Design review of a nanobody against NolR

The target is the putative nodulation protein NolR, possibly a single domain of it.

Target sequence: MANPVRLKILSIISNEEIRVSELGERLEISQSALSQHLSILREGGLVVTRREAQSIFYSTGHPGVLKLLRSLKDIYAVPMSE

Starting nanobody, numbered sequentially like the target rather than by an antibody scheme: QVQLVESGGGLVQAGGSLRLSCAASGFTFSGKNVYWYRQAPGKEREWVAAINEELRTSRYADSVKGRFTISRDNAKNTVYLQMNSLKPEDTAVYYCNVKDWTPSNRPYPYWGQGTQVTVSA

Here is the predicted structure of the unmutated complex.
Amino acid sequence: MANPVRLKILSIISNEEIRVSELGERLEISQSALSQHLSILREGGLVVTRREAQSIFYSTGHPGVLKLLRSLKDIYAVPMSE
Amino acid sequence: QVQLVESGGGLVQAGGSLRLSCAASGFTFSGKNVYWYRQAPGKEREWVAAINEELRTSRYADSVKGRFTISRDNAKNTVYLQMNSLKPEDTAVYYCNVKDWTPSNRPYPYWGQGTQVTVSA
């Protein structure tokens, strides 16, 4: 979980559910780069996926992720979910 | 057994209000992310709102922002969705969902059976 992009992904999906295509647009990274990051998060058991028709959605509520994000927010006094 | 039961749906005129409830048994909502989804006939199930106790945030889909409010009452083990200024486009079955994890670190989301909301013109 030390990668800045994966932290940003977790920050976004801890507060909403988002379609993969929209997540890539919001992060301004390629779909292939996003797919690699998401694969790492899925293998780590940190995210929930939901398939609806041809779309894949991501969310999280992992207790460790939420505590980490809360701790980072408290330490830096900067919203991680922006 | 974990069980989520939605209630409070019904028929309401456009511009009206409804308050949905999601009561949990077999676990507690405390410390968990809870979501509301909806599914209109012939459409994909879509996310509507989420409440995050750890981060103390609530978020809404653009289509309902400013009209819907999600809240939780941990003492009653219940999550609510207050729906104001209802439109015919809000007609759907509404589901609550909780994002949980097994002790072996595997995601295990739970769904309720849904409650019907019908908004007449």

All structures and binding effects described here are computed, not measured.

Round 1 makes the replacement N33->V in CDR1 of the starting design, and predicted affinity rises sharply. N33 hydrogen bonds to the backbone of target S14 and T60 and rests against G61, whereas valine only grazes those residues and L66. Since fewer bonds give a better result, the likely reading is that this spot prefers a small nonpolar group, with the amide's bonds failing to repay the cost of shedding water. This variant becomes the reference, the best design so far and the base for further replacements.

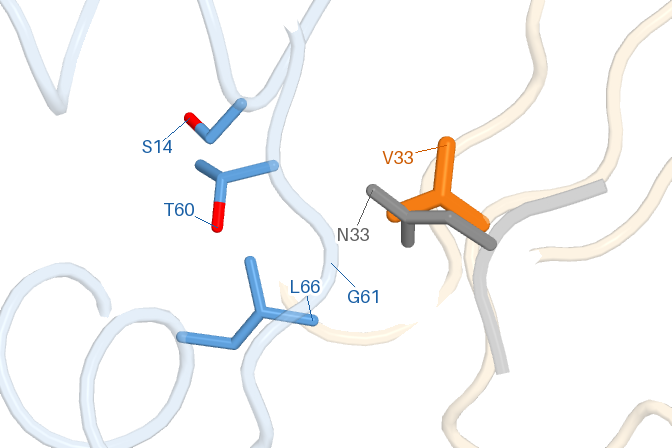
N33->V beside target S14, T60, G61 and L66, with the old side chain gray, the new one orange and target residues blue. Here and below, any dashes link polar atoms that lie close in one sampled model; a bond that most other predictions lack is treated as absent in the text.

Round 2 tries R56->D in CDR2, and predicted affinity falls. The arginine has no stable target contact, and the aspartate only brushes target R70, so the opposite charges form no salt bridge. Binder N105 also loses its hydrogen bond to the backbone of target G44. The reference keeps R56.

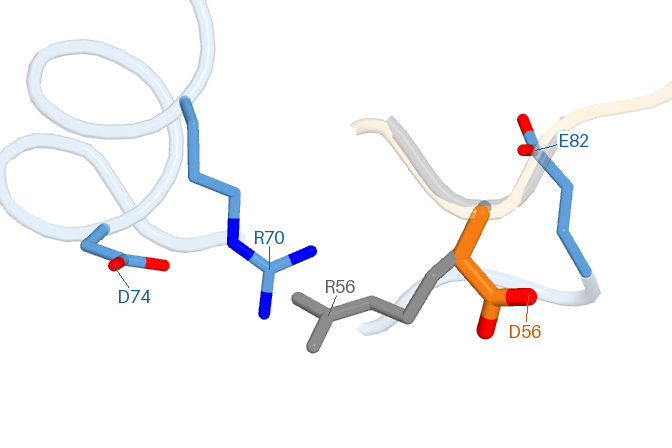
R56->D with target R70, D74 and E82.

With P107->V in CDR3, round 3 leaves predicted affinity about level. Either side chain lies against target V48. Binder N52 and L55 gain contact with target L66, while binder Y35 loses its bond to the backbone of target T60, changes that may cancel. The replacement is not kept.

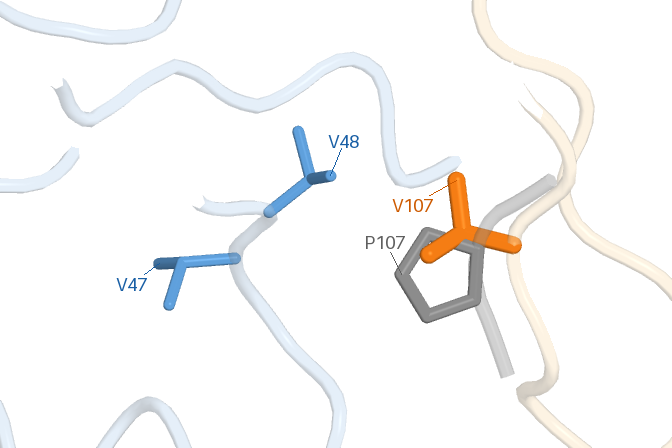
P107->V with target V47 and V48.

Round 4 introduces A50->G in CDR2, and predicted affinity decreases. Both residues make only glancing contact with target N15, so the contacts do not explain the loss. Removing the methyl group may loosen the nanobody's own structure. A50 stays.

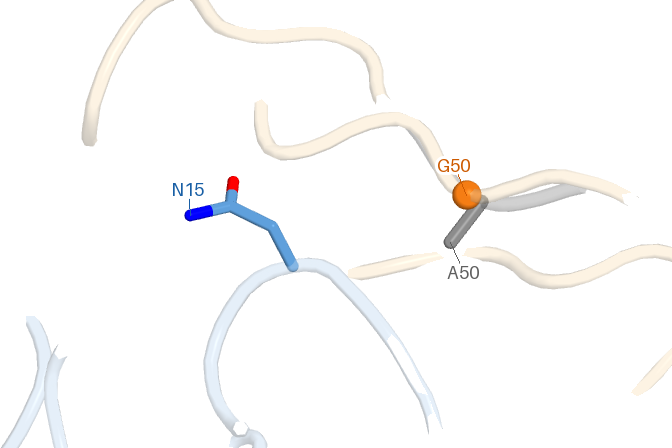
A50->G next to target N15.

In round 5, L55->M in CDR2 lowers predicted affinity. Methionine keeps leucine's contacts with target L69 and R70 and its backbone hydrogen bond to K73, and adds packing against K73. Nearby, binder N52 gains a bond to target N15, but binder E54 loses contact with target R70 and binder R59 loses its salt bridge to target E16. The longer, more flexible chain may unsettle its neighbours, and the reference is unchanged.

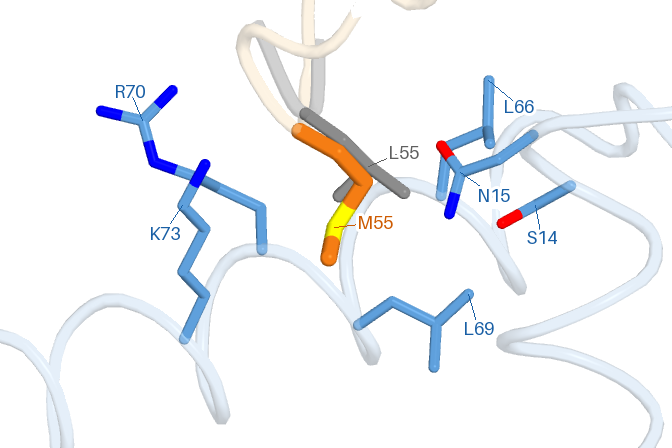
L55->M among target residues including L66, L69, R70 and K73.

Round 6 tests W101->T in CDR3, and predicted affinity falls steeply. Tryptophan spreads across target V47, V48 and T60 through P63 and hydrogen bonds to the backbone of G45. Threonine reaches only V48. Binder Y35 and K99 change partners, with K99 gaining a salt bridge to target E17, but this apparently cannot make up for the broad aromatic surface. W101 is retained.

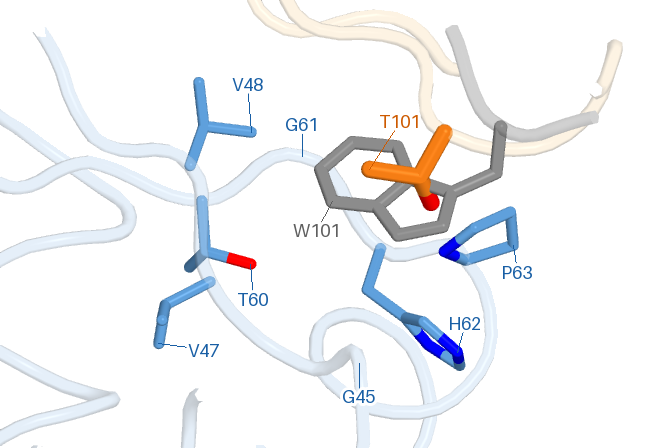
W101->T with target G45, V47, V48 and T60 through P63.

Round 7 brings E54->V to CDR2, and predicted affinity increases. Both residues lie against target L66 and R70. With valine, the binder backbone also hydrogen bonds to R70, and binder T57 settles against target N15. A compact nonpolar group plausibly suits the leucine and the hydrocarbon stem of the arginine better than a glutamate that forms no salt bridge. The reference now carries V33 and V54.

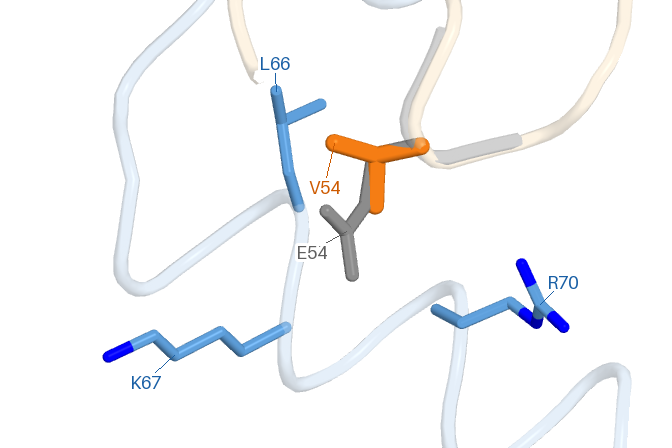
E54->V with target L66, K67 and R70.

Round 8 combines P107->V + P109->V in CDR3, and predicted affinity rises. V107 keeps the contact with target V48, and V109 lightly touches V48 where proline had no lasting contact. Binder L55 also gains packing against target L66. P107->V alone was neutral on an earlier reference, which hints at a role for V109 or for the pair, perhaps through freeing the loop from two rigid prolines. Both replacements join the reference.

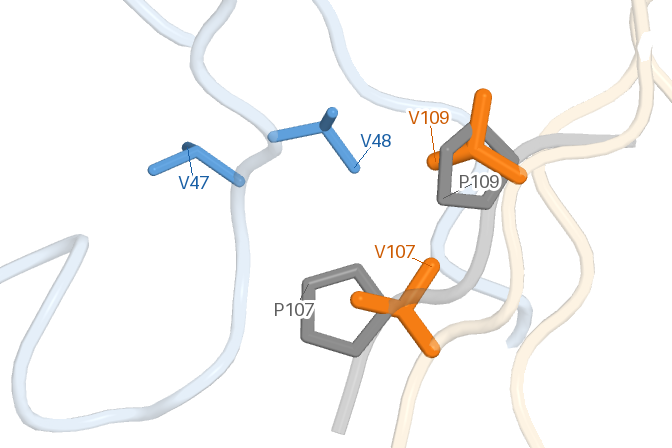
P107->V + P109->V with target V47 and V48.

In round 9, V54->Q + V107->Q decreases predicted affinity. Q54 still meets target L66 and hydrogen bonds to R70 but no longer packs against it. Q107 trades contact with target V48 for a bond to the V47 backbone, and binder L55 and R56 also lose packing. Exchanging nonpolar contact for polar bonds seems unfavorable, though neither replacement can be blamed alone. Both valines stay.

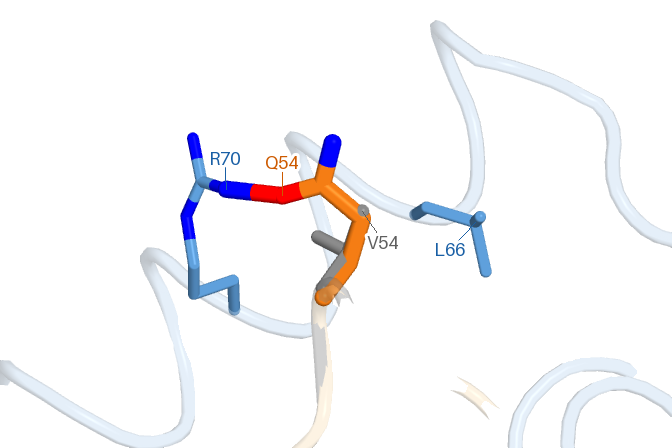
V54->Q with target L66 and R70.

Round 10 tries V54->Y, and predicted affinity falls. Tyrosine preserves valine's contacts with target L66 and R70 and extends to K67, while binder R56 stops packing against target R70. Taken with the glutamate result, this suggests that the position rewards compact nonpolar shape more than reach. The reference keeps V54.

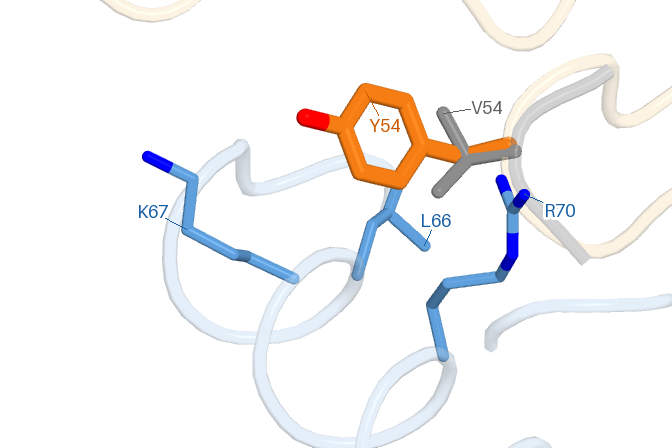
V54->Y with target L66, K67 and R70.

Round 11 pairs G31->Q + R56->T, and predicted affinity holds steady. Position 31, in CDR1, only skims target L66 either way. Threonine removes a positive charge from beside target R70 and hydrogen bonds to K73, but the packing of binder R56 against R70 is lost, as is that of binder L55 against L66. These effects may offset each other, and neither replacement is adopted.

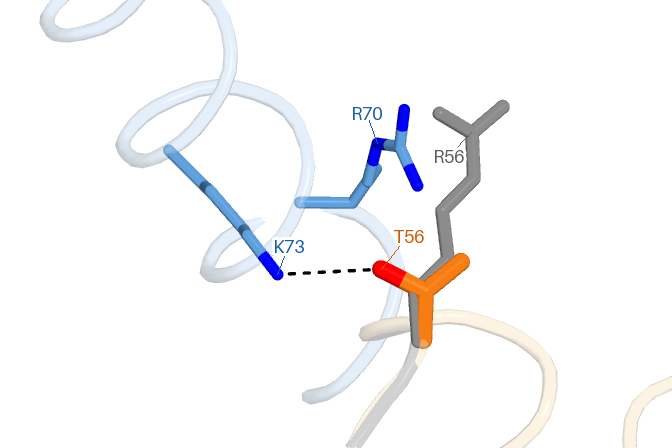
R56->T with target R70 and K73.

Round 12 applies R56->D to the current reference, with essentially no change in predicted affinity. This time aspartate turns the like-charge pairing with target R70 into a salt bridge, while binder L55 loses contact with target L66. The same replacement was harmful in round 2, so its effect seems to depend on the surrounding design, possibly on whether the acidic binder E54 is nearby. R56 remains.

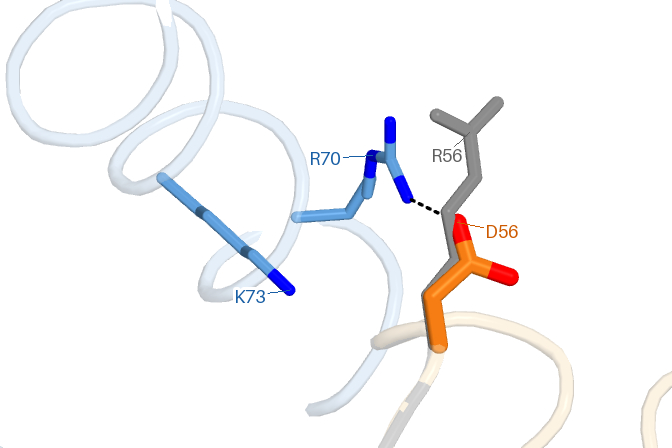
R56->D with target R70 and K73.

Round 13 makes N52->M + L55->H in CDR2, and predicted affinity decreases greatly. In the reference, N52 bonds to the backbone of target S14, and L55 sits against target L66, L69 and R70. The variant cannot be placed reliably on the target, so its contacts are unknown. Losing a short polar anchor, a hydrophobic one or both could be responsible. The pair is discarded.

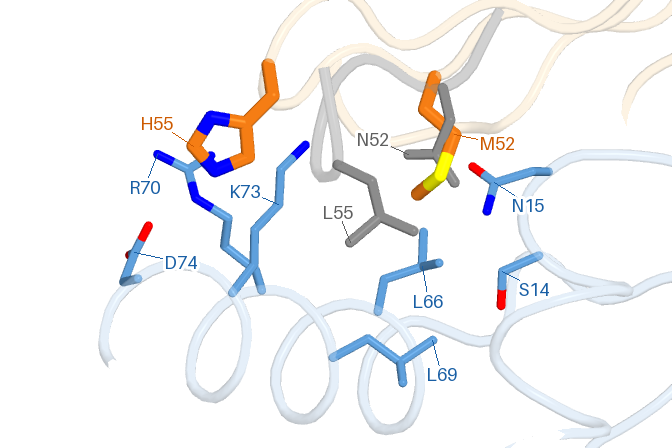
N52->M + L55->H laid onto the reference pose, with target residues including S14, L66, L69 and R70.

With A50->L + W101->L in round 14, predicted affinity falls sharply. L101 covers part of the tryptophan's site and touches target L46, but gives up T60, P63 and the bond to G45. L50 presses against target N15 and E16, while binder W47 loses target E16 and E17 and binder N105 loses its bond to target G44. Round 6 makes the missing tryptophan a likely cause, although crowding by L50 may contribute. Neither is kept.

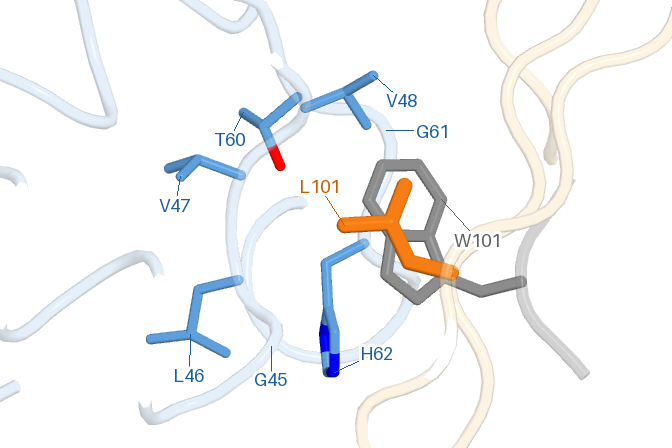
W101->L with target G45 through V48 and T60 through H62.

Round 15 tests G31->N, and predicted affinity is about the same. Asparagine, like glycine, scarcely reaches target L66, as expected of a position at the rim of the interface. The reference stands.

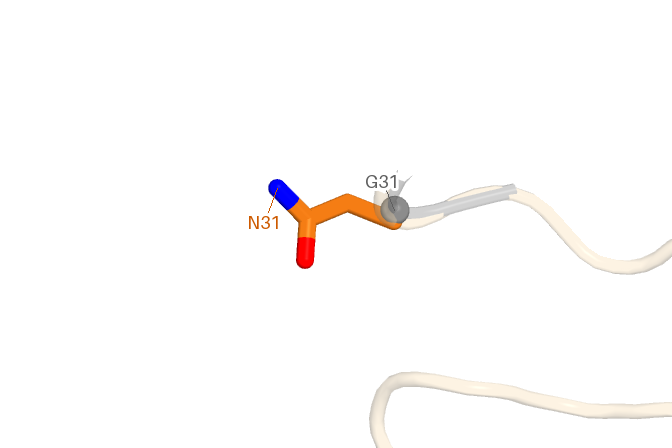
G31->N, with no target residue close enough to be drawn.

Round 16 restores two starting residues through V33->N + V109->P, and predicted affinity decreases by a wide margin. N33 regains its bonds to the backbone of target S14 and T60, P109 loses the light touch on target V48, and binder L55 leaves target L66. The result agrees with the preference for valine in round 1, though the proline may share the cost. The reference keeps both valines.

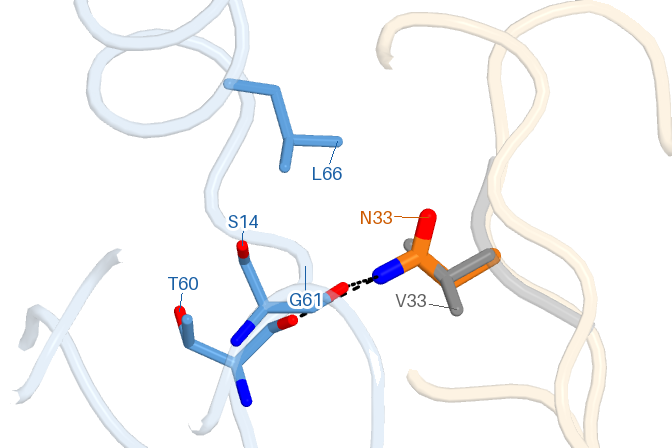
V33->N with target S14, T60, G61 and L66.

In round 17, N52->Y brings a large fall in predicted affinity. Tyrosine keeps a bond to the backbone of target S14, adds one to that of E16 and lies against S14 and N15. Binder V33 gains packing with target G61, but binder Y35 loses contact with target S59, and binder L55 and T57 lose their bonds to target K73 and N15, respectively. The bulky ring probably makes room at its neighbours' expense. N52 stays.

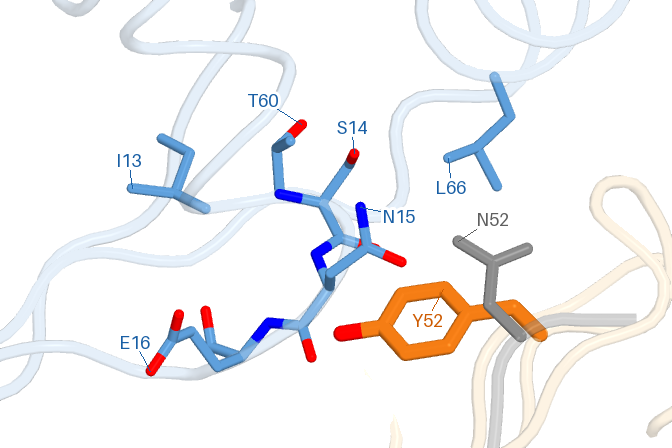
N52->Y with target I13 through E16, T60 and L66.

Round 18 tries G31->R + R56->K, leaving predicted affinity effectively unchanged. R31 only grazes target L66, as glycine does, and lysine reproduces arginine's packing and like-charge proximity at target R70. With the contacts alike, the result is unsurprising, and the pair is not carried forward.

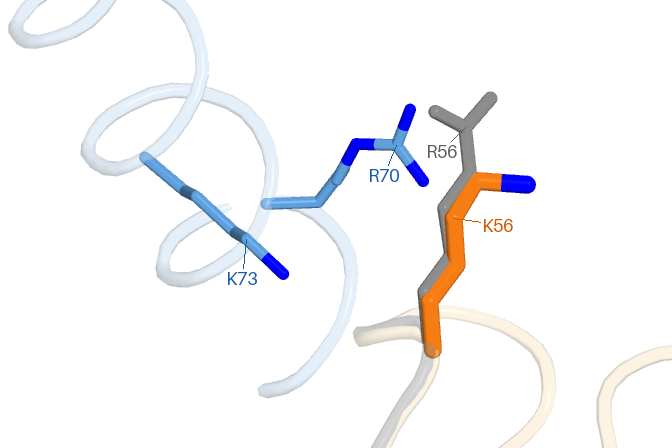
R56->K with target R70 and K73.

The best design overall is the reference from round 8, carrying N33->V + E54->V + P107->V + P109->V. Its predicted affinity is far above that of the start, and its interface is modelled with confidence.

Final sequence: QVQLVESGGGLVQAGGSLRLSCAASGFTFSGKVVYWYRQAPGKEREWVAAINEVLRTSRYADSVKGRFTISRDNAKNTVYLQMNSLKPEDTAVYYCNVKDWTPSNRVYVYWGQGTQVTVSA

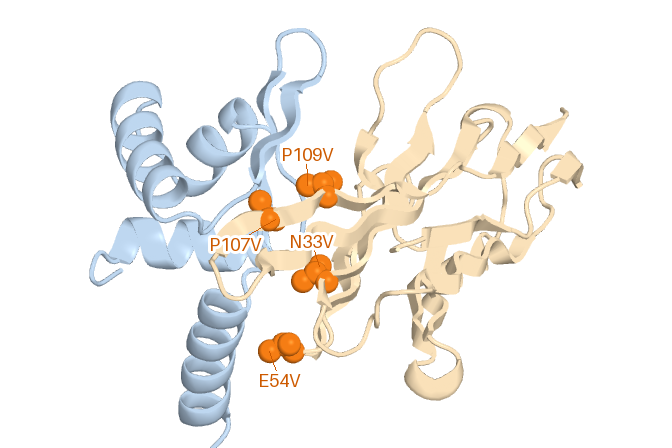
The final complex, with the target pale blue, the binder pale orange and side chains that differ from the start as orange spheres.

Against this target, the predictions favor tryptophan at binder position 101, spanning target V47, V48 and T60 through P63. They favor compact nonpolar side chains elsewhere: valine at 33 near target T60 and G61, valine at 54 and leucine at 55 along the target helix bearing L66, L69 and R70, and valines at 107 and 109 together near target V48. Among the residues tried, position 52 does best as a small asparagine bonded to the backbone of target S14, and position 50 as alanine. Binder framework residues Y37, E44, R45, W47 and W111 meet the charged target patch of E16, E17, R19, R50 and E52, but are untested. Binder position 31 tolerates change without gain, as does 56 in the final background. The predictions argue against shrinking W101 or A50, placing bulky rings at 52 or 54, lengthening L55, and giving up a small hydrophobic residue merely to add a hydrogen bond.